Biochemist: The target is the sulfurtransferase complex subunit TusB, from Gammaproteobacteria: MTTLHIVSCSPFSSDSLQRCLSLLAEGDSLLFIENGVYILNSSVQLPSTIACYLLEEDLLARGLQANALPTANYADFVRLVCEHDNSISWT

The starting minibinder is: SNETDFELGERLFEKAYEVLFLGGLKTKEEVEELFKSIYEVFFKKLKSPSDRERIYDLYITYLKKLQ

This is the structural model for those sequences.
């Protein structure tokens, strides 16, 4: 069973990301949306064995560039929901 | 986490419409196909008949918005 973890909270305003990271399993993926894209400005270490994506629209809205992480557009978002057995939203 | 599966589907329809279609990034036909994909995924995720009816009604509503 694989989970898409959708993280919309900033790492600076909530410990939800730390709780999310503690629940990751093999085959899970992370998708950062809305204020979650501020992960780029944090020191949080993401596990190298987990696919991680930043939503392009939310980067553009905030003037951010995803130099270190892959990006996803809305079609990719739908595909990721499809490819995983469940989704969990972290706010 | 406080977003339901139905609310996630609703967010995806809204963003696809507002950003991709109204924003001019995709054609009507491309957005129609994306709406169909959203509907099919969420029909499978939403188990209750009531939620399935609601997501179908939402899908039809968004198809009409492309007219």
């Amino acid at each position: 069973m694989t989970t898409l973890h959708i993280v919309s909270c900033s790492p600076f305003s909530s410990d939800s990301l730390q709780r999310c990271l503690s629940l990751l399993a093999e085959g899970d993926s992370l998708l950062f949306i809305e204020n979650g894209v501020y992960i780029l400005n944090s020191s949080v270490q993401l596990p190298s064995t987990i696919a991680c994506y930043l939503l392009e629209e939310d980067l553009l809205a905030r003037g951010l560039q995803a130099n270190a992480l892959p990006t996803a557009n809305y079609a990719d978002f739908v595909r990721l929901v499809c490819e995983h057995d469940n989704s969990i939203s972290w706010t | 986490s406080n977003e339901t599966d139905f609310e996630l589907g609703e967010r995806l329809f809204e963003k696809a419409y507002e950003v991709l279609f109204l924003g001019g990034l995709k054609t009507k036909e491309e957005v129609e196909e994306l709406f169909k994909s959203i509907y099919e995924v969420f029909f499978k995720k939403l188990k209750s008949p009531s939620d399935r009816e609601r997501i179908y009604d939402l899908y039809i509503t968004y198809l009409k918005k492309l007219q």

Structural biologist: Every structure and outcome here is a computed prediction, not a measurement.

Biochemist: N2F changes the binder's opening loop. The starting design has no reliable placement on the target, so Asn2 has no known contacts. Is the change bad news for binding?

Structural biologist: No, it is predicted to be neither good nor bad. The placement stays uncertain, and the starting design is kept.

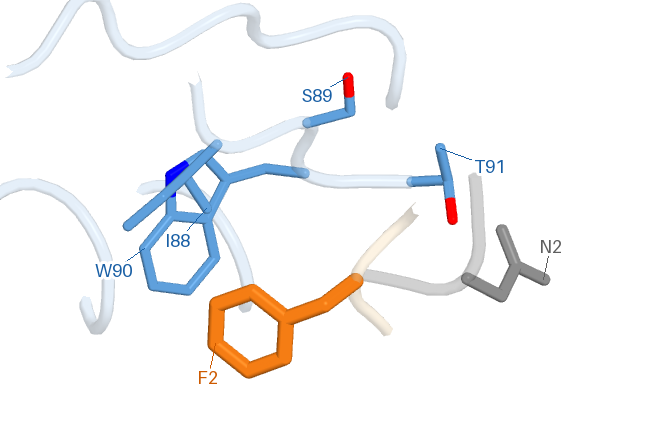
N2F is shown with target Ile88, Ser89, Trp90 and Thr91, the old side chain in gray, the new one in orange and target residues in blue. The close-ups each come from a single predicted structure, whose polar contacts are dashed; the description keeps to bonds found in a majority of the models.

Biochemist: Does the binder bind better with K45S, in helix 2, where the contacts of Lys45 are also unknown?

Structural biologist: No, it is predicted to bind worse. With neither version reliably placed, contacts cannot explain why.

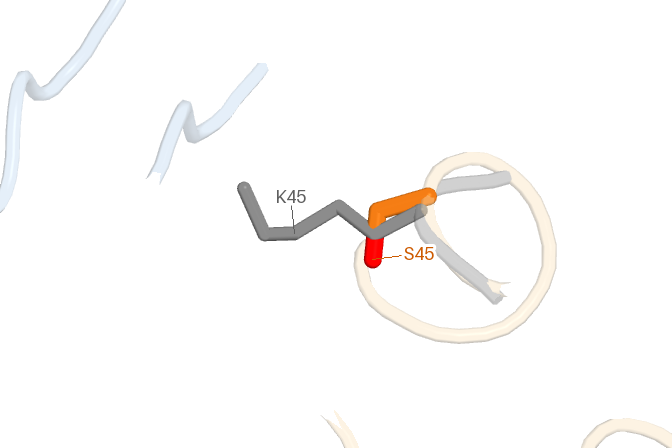
K45S is shown with the old binder laid onto the new pose and no target residue close enough to draw.

Biochemist: E3Q removes a charge from the opening loop, again with no known partner. Is predicted binding lower or higher?

Structural biologist: Neither; essentially the same. There is still no dependable pose, and the starting design remains the best design so far.

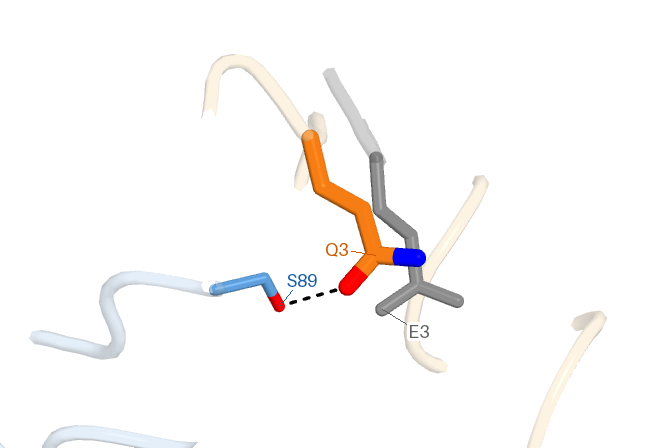
E3Q is shown with target Ser89.

Biochemist: L25R/F43Y/K64E changes the loop after helix 1, helix 2 and helix 3, respectively, all at positions without established contacts. Is that bad news?

Structural biologist: No, very good news: predicted binding is far better, and all three changes carry forward. The binder now has a defined pose, with its Arg25 against target Leu60, while its Tyr43 and Glu64 make no consistent target contact. Arginine may suit the spot because its hydrocarbon stem can cover a leucine while its charged tip stays in water, but no single change can take the credit.

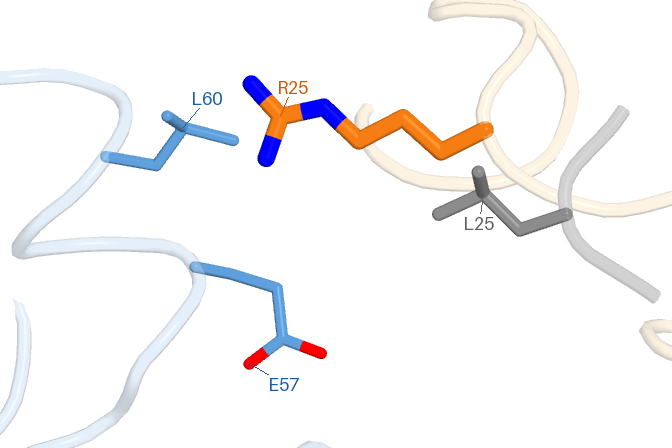
L25R is shown with target Glu57 and Leu60.

Biochemist: Binder Ala16, in helix 1, has no lasting contact with the target. Is binding better with A16S?

Structural biologist: Yes, it is predicted to be better, making this the best design so far. Ser16 just grazes target Tyr74, and binder Lys15 loses a salt bridge to target Glu34. The small hydroxyl may adjust how the helix sits, though the contacts offer no clear explanation.

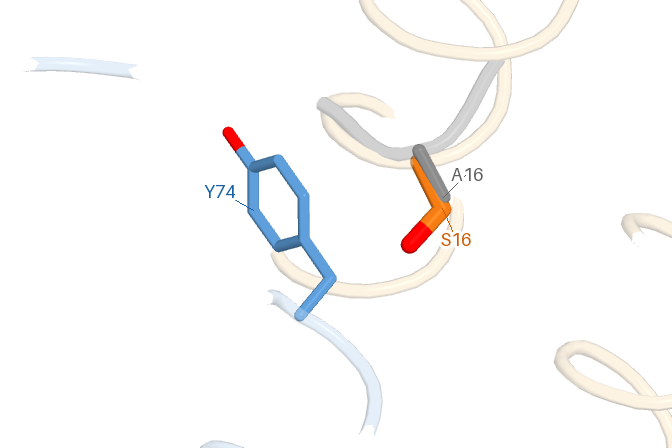
A16S is shown with target Tyr74.

Biochemist: Binder Ile38, in helix 2, rests against target Val78. Is binding lower or higher after I38W?

Structural biologist: Lower, by prediction. The tryptophan reaches target Phe77, Val78 and Val81, and gains elsewhere include salt bridges from binder Lys15 to target Glu34 and Asp58. However, binder Val19, Leu34 and Val41 lose their respective contacts with target Tyr74, Ala75 and Val78. The bulky ring probably disturbs the surrounding fit more than the new contacts can repay.

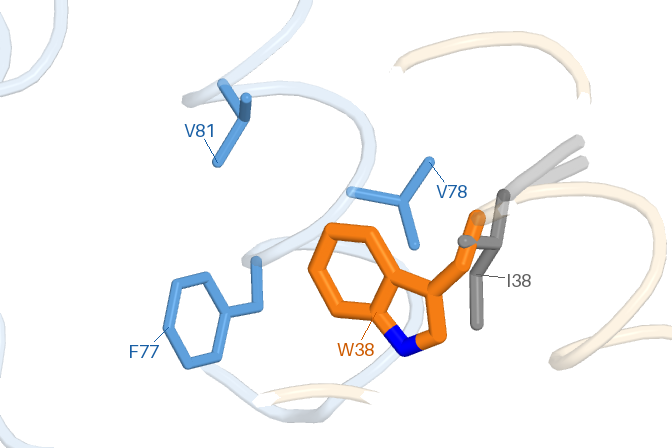
I38W is shown with target Phe77, Val78 and Val81.

Biochemist: Binder Leu8, in helix 1, lies against target Ile6 and Val81. Is L8F bad news?

Structural biologist: Yes, predicted binding is far worse, and the binder no longer has a reliable placement. Phenylalanine is still hydrophobic, so the likely problem is fitting a larger, rigid ring into the leucine's space.

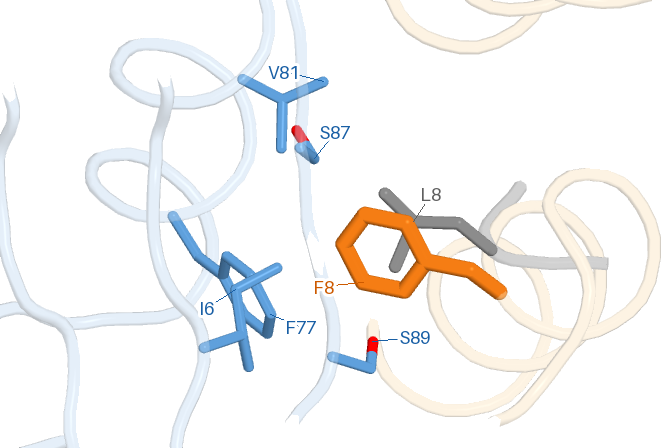
L8F is shown with target Ile6, Phe77, Val81, Ser87 and Ser89.

Biochemist: Binder Leu34, in helix 2, touches target Tyr74 and Ala75. Does the binder do better with L34Y?

Structural biologist: No, it is modelled as far worse, with an uncertain pose. This patch seems to prefer a compact nonpolar side chain to a ring tipped with a hydroxyl.

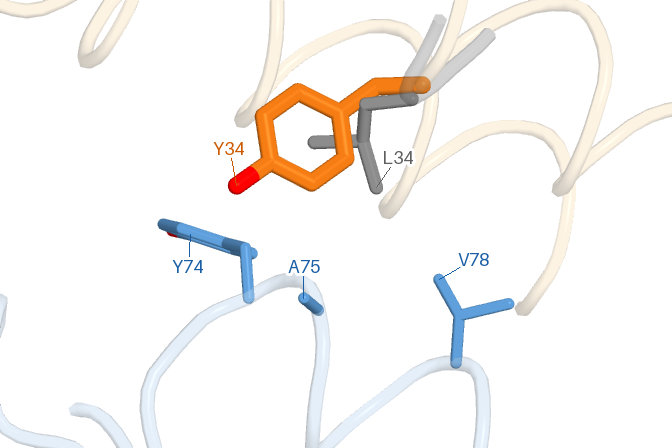
L34Y is shown with target Tyr74, Ala75 and Val78.

Biochemist: S1M/L34K/K45L replaces that same leucine and two hydrogen-bonding residues. Binder Ser1 touches target Ser89 and bonds to its backbone. Binder Lys45 leans on target Val81 and bonds to the backbone of Val81, His84 and Asp85. Is predicted binding lower or higher?

Structural biologist: Much lower, and no dependable pose remains. Leucine's side chain cannot donate lysine's hydrogen bonds, and position 34 now brings a charge to a nonpolar contact. Either could hurt, but this mutant doesn't separate the three changes.

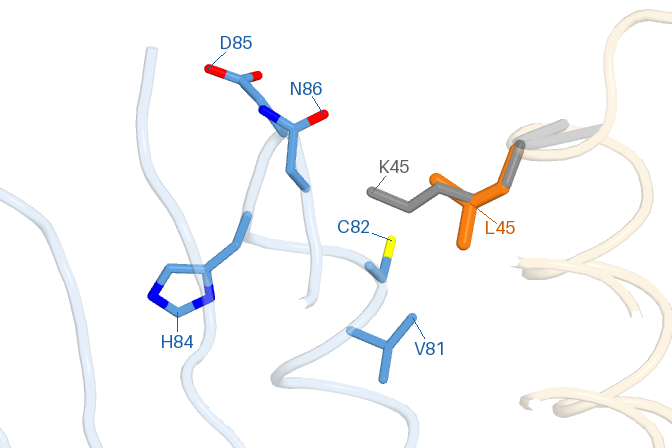
K45L is shown with target Val81, Cys82, His84, Asp85 and Asn86, the mutant laid onto the earlier design's pose.

Biochemist: In binder helix 1, Leu8 meets target Ile6 and Val81, Leu12 meets target Phe77, and Val19 meets target Glu57 and Tyr74. Is L8R/L12V/V19A bad news?

Structural biologist: Yes, the prediction is far worse, and the binder can't be placed with confidence. Adding a charge and shortening two side chains probably erodes the helix's hydrophobic face, though each change's share is unknown.

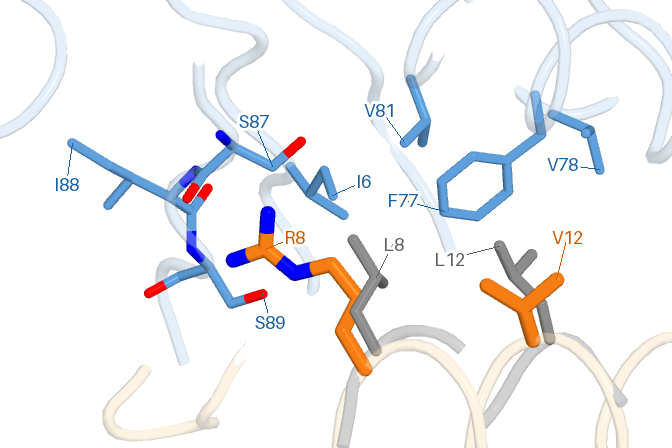
L8R/L12V is shown with target residues including Ile6, Phe77 and Val81, the mutant laid onto the earlier design's pose.

Biochemist: Is binding better with L12K alone, replacing the leucine beside target Phe77?

Structural biologist: No, it is expected to be far worse, again without a settled pose. Burying lysine's charge in this hydrophobic patch is probably too costly.

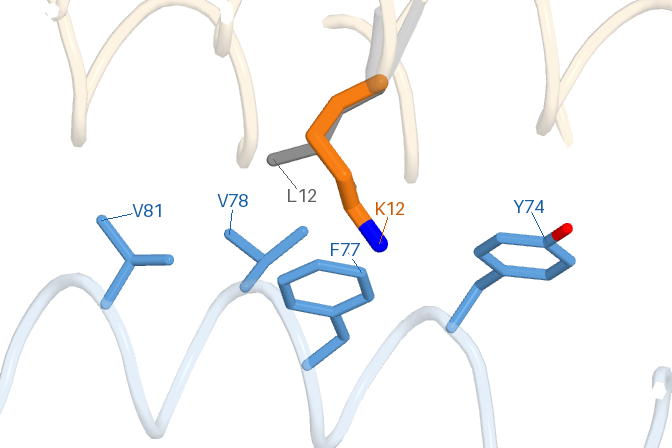
L12K is shown with target Tyr74, Phe77, Val78 and Val81, the mutant laid onto the earlier design's pose.

Biochemist: In binder helix 2, Lys36 has no regular target partner, Ser37 brushes target Val78, and Val41 sits against target Val78, Val81 and Cys82. Is predicted binding lower or higher after K36E/S37E/V41T?

Structural biologist: Much lower. Glu36 stays out of contact, Glu37 lies against target Val78 and Cys82, and Thr41 keeps only Cys82. Binder Leu12 gains contacts, but Leu34 loses target Tyr74 and Lys45 loses target Val81. Polar groups at 37 and 41 plausibly suit this nonpolar surface poorly, although neither is tested alone.

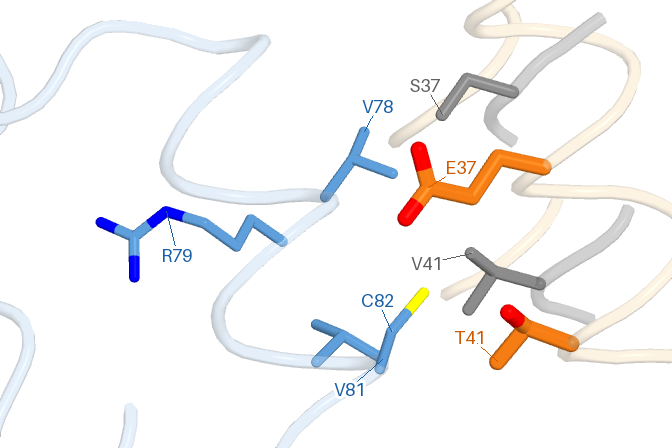
S37E/V41T is shown with target Val78, Arg79, Val81 and Cys82.

Biochemist: In the binder, Leu20 of helix 1 touches target Tyr74, loop residue Arg25 touches target Leu60, and Phe35 of helix 2 has no consistent target contact. Is L20E/R25L/F35L bad news?

Structural biologist: Yes, computed binding is far worse. Glu20 still meets target Tyr74, but neither new leucine engages the target. Helix 2 contacts rearrange too, with binder Lys45 losing its hydrogen bond to target Val81. A charge against the aromatic ring and the lost loop contact may both contribute.

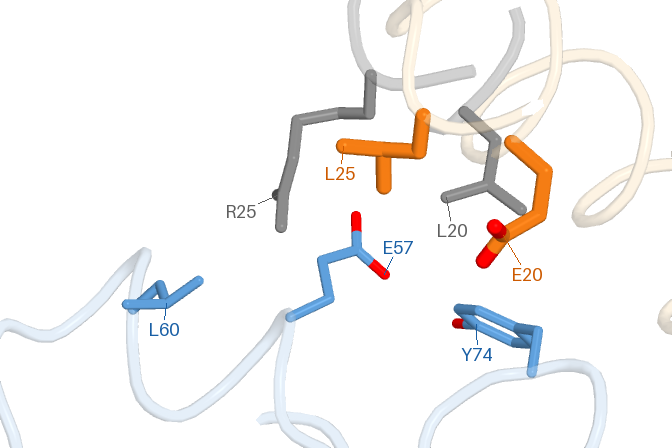
L20E/R25L is shown with target Glu57, Leu60 and Tyr74.

Biochemist: Binder Pro49, in helix 3, makes no persistent contact with the target. Does the binder bind better with P49E?

Structural biologist: Yes, it is predicted to bind better, and this becomes the best design so far. Glu49 doesn't engage the target either, so contacts don't explain the gain. An effect on the binder's own fold or charge is possible.

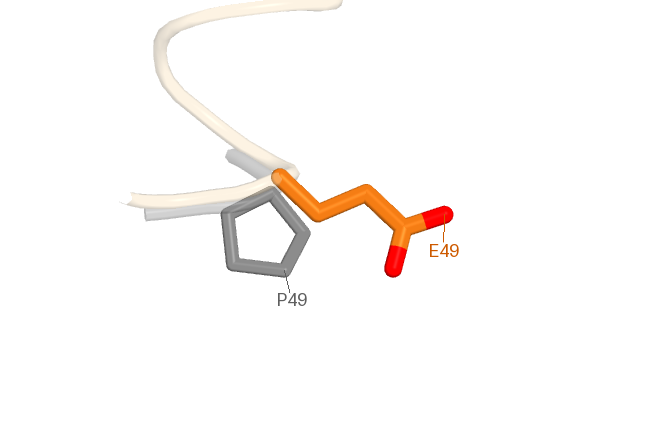
P49E is shown with no target residue close enough to draw.

Biochemist: Binder Ser1 now skims target Ile88 and Ser89, Lys15 in helix 1 rests on target Tyr74, and Arg25 still meets target Leu60. Is predicted binding lower or higher after S1M/K15I/R25E?

Structural biologist: Much lower, and the pose shifts. Met1 grazes target Ser89 and Thr91, Ile15 touches target Tyr74 and Phe77, and Glu25 sits near target Glu57. Among other rearrangements, binder Arg11 loses its hydrogen bond to target Ser89. Repulsion between the glutamates is a plausible cause, but the other changes may matter too.

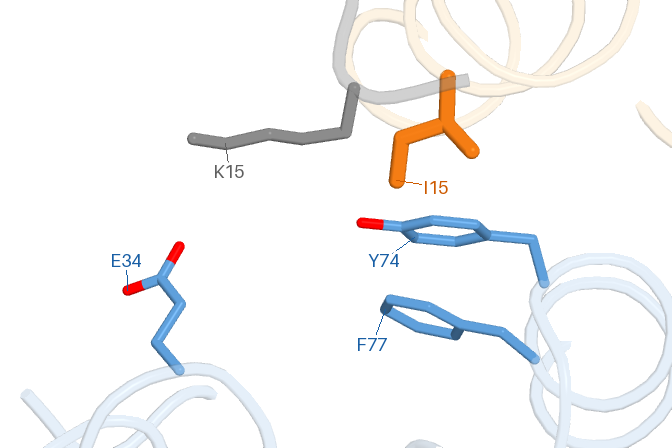
K15I is shown with target Glu34, Tyr74 and Phe77.

Biochemist: Is K15E, reversing the charge of that lysine beside target Tyr74, bad news?

Structural biologist: Yes, predicted binding is far worse. Glu15 keeps the contact with Tyr74 and adds a hydrogen bond to it, but lies close to target Glu34, while binder Val41 loses target Val81. Repulsion probably outweighs the new bond.

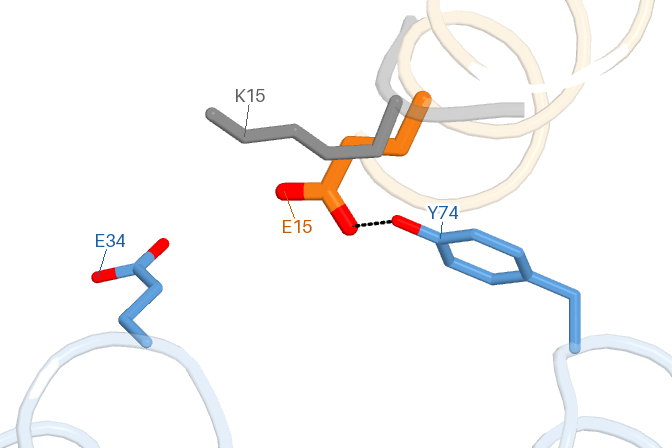
K15E is shown with target Glu34 and Tyr74.

Biochemist: Which design is best overall?

Structural biologist: The one carrying A16S/L25R/F43Y/P49E/K64E. It is predicted to bind far better than the start, with a confidently modelled interface: SNETDFELGERLFEKSYEVLFLGGRKTKEEVEELFKSIYEVFYKKLKSESDRERIYDLYITYLEKLQ

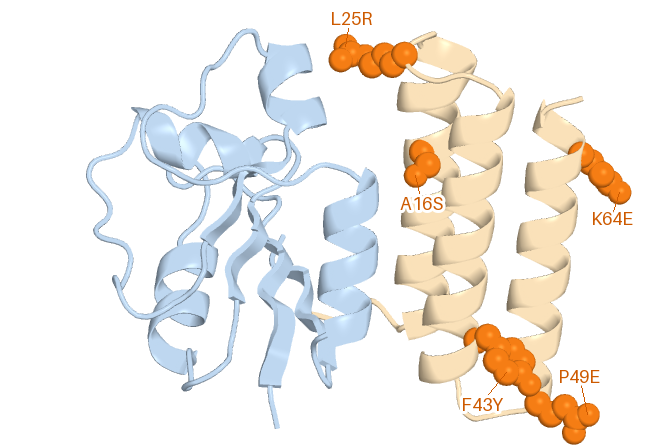
The final complex is shown with the target in pale blue, the binder in pale orange and side chains that differ from the start as orange spheres.

Biochemist: What does this target want from a binder?

Structural biologist: The predictions favor two helices laying mostly medium-sized hydrophobic side chains over target Tyr74, Phe77, Val78 and Val81. Binder helix 1 supplies Leu8, Leu12, Val19 and Leu20, and helix 2 supplies Leu34, Ile38, Val41 and Phe42.

Around that core, binder Lys45 donates hydrogen bonds to the target backbone at Val81 and His84, and binder Glu3 and Arg11 bond to target Ser89. Long, positive side chains appear to suit binder positions 15 and 25, near target Glu34 and Glu57. Serine at binder position 16 and glutamate at 49 are also favored, for unclear reasons.

The predictions argue against aromatic rings at binder positions 8, 34 and 38, lysine at 12 and glutamate at 15. Less certainly, since those changes come in groups, they also disfavor glutamate at 25 and added polarity elsewhere on the hydrophobic face.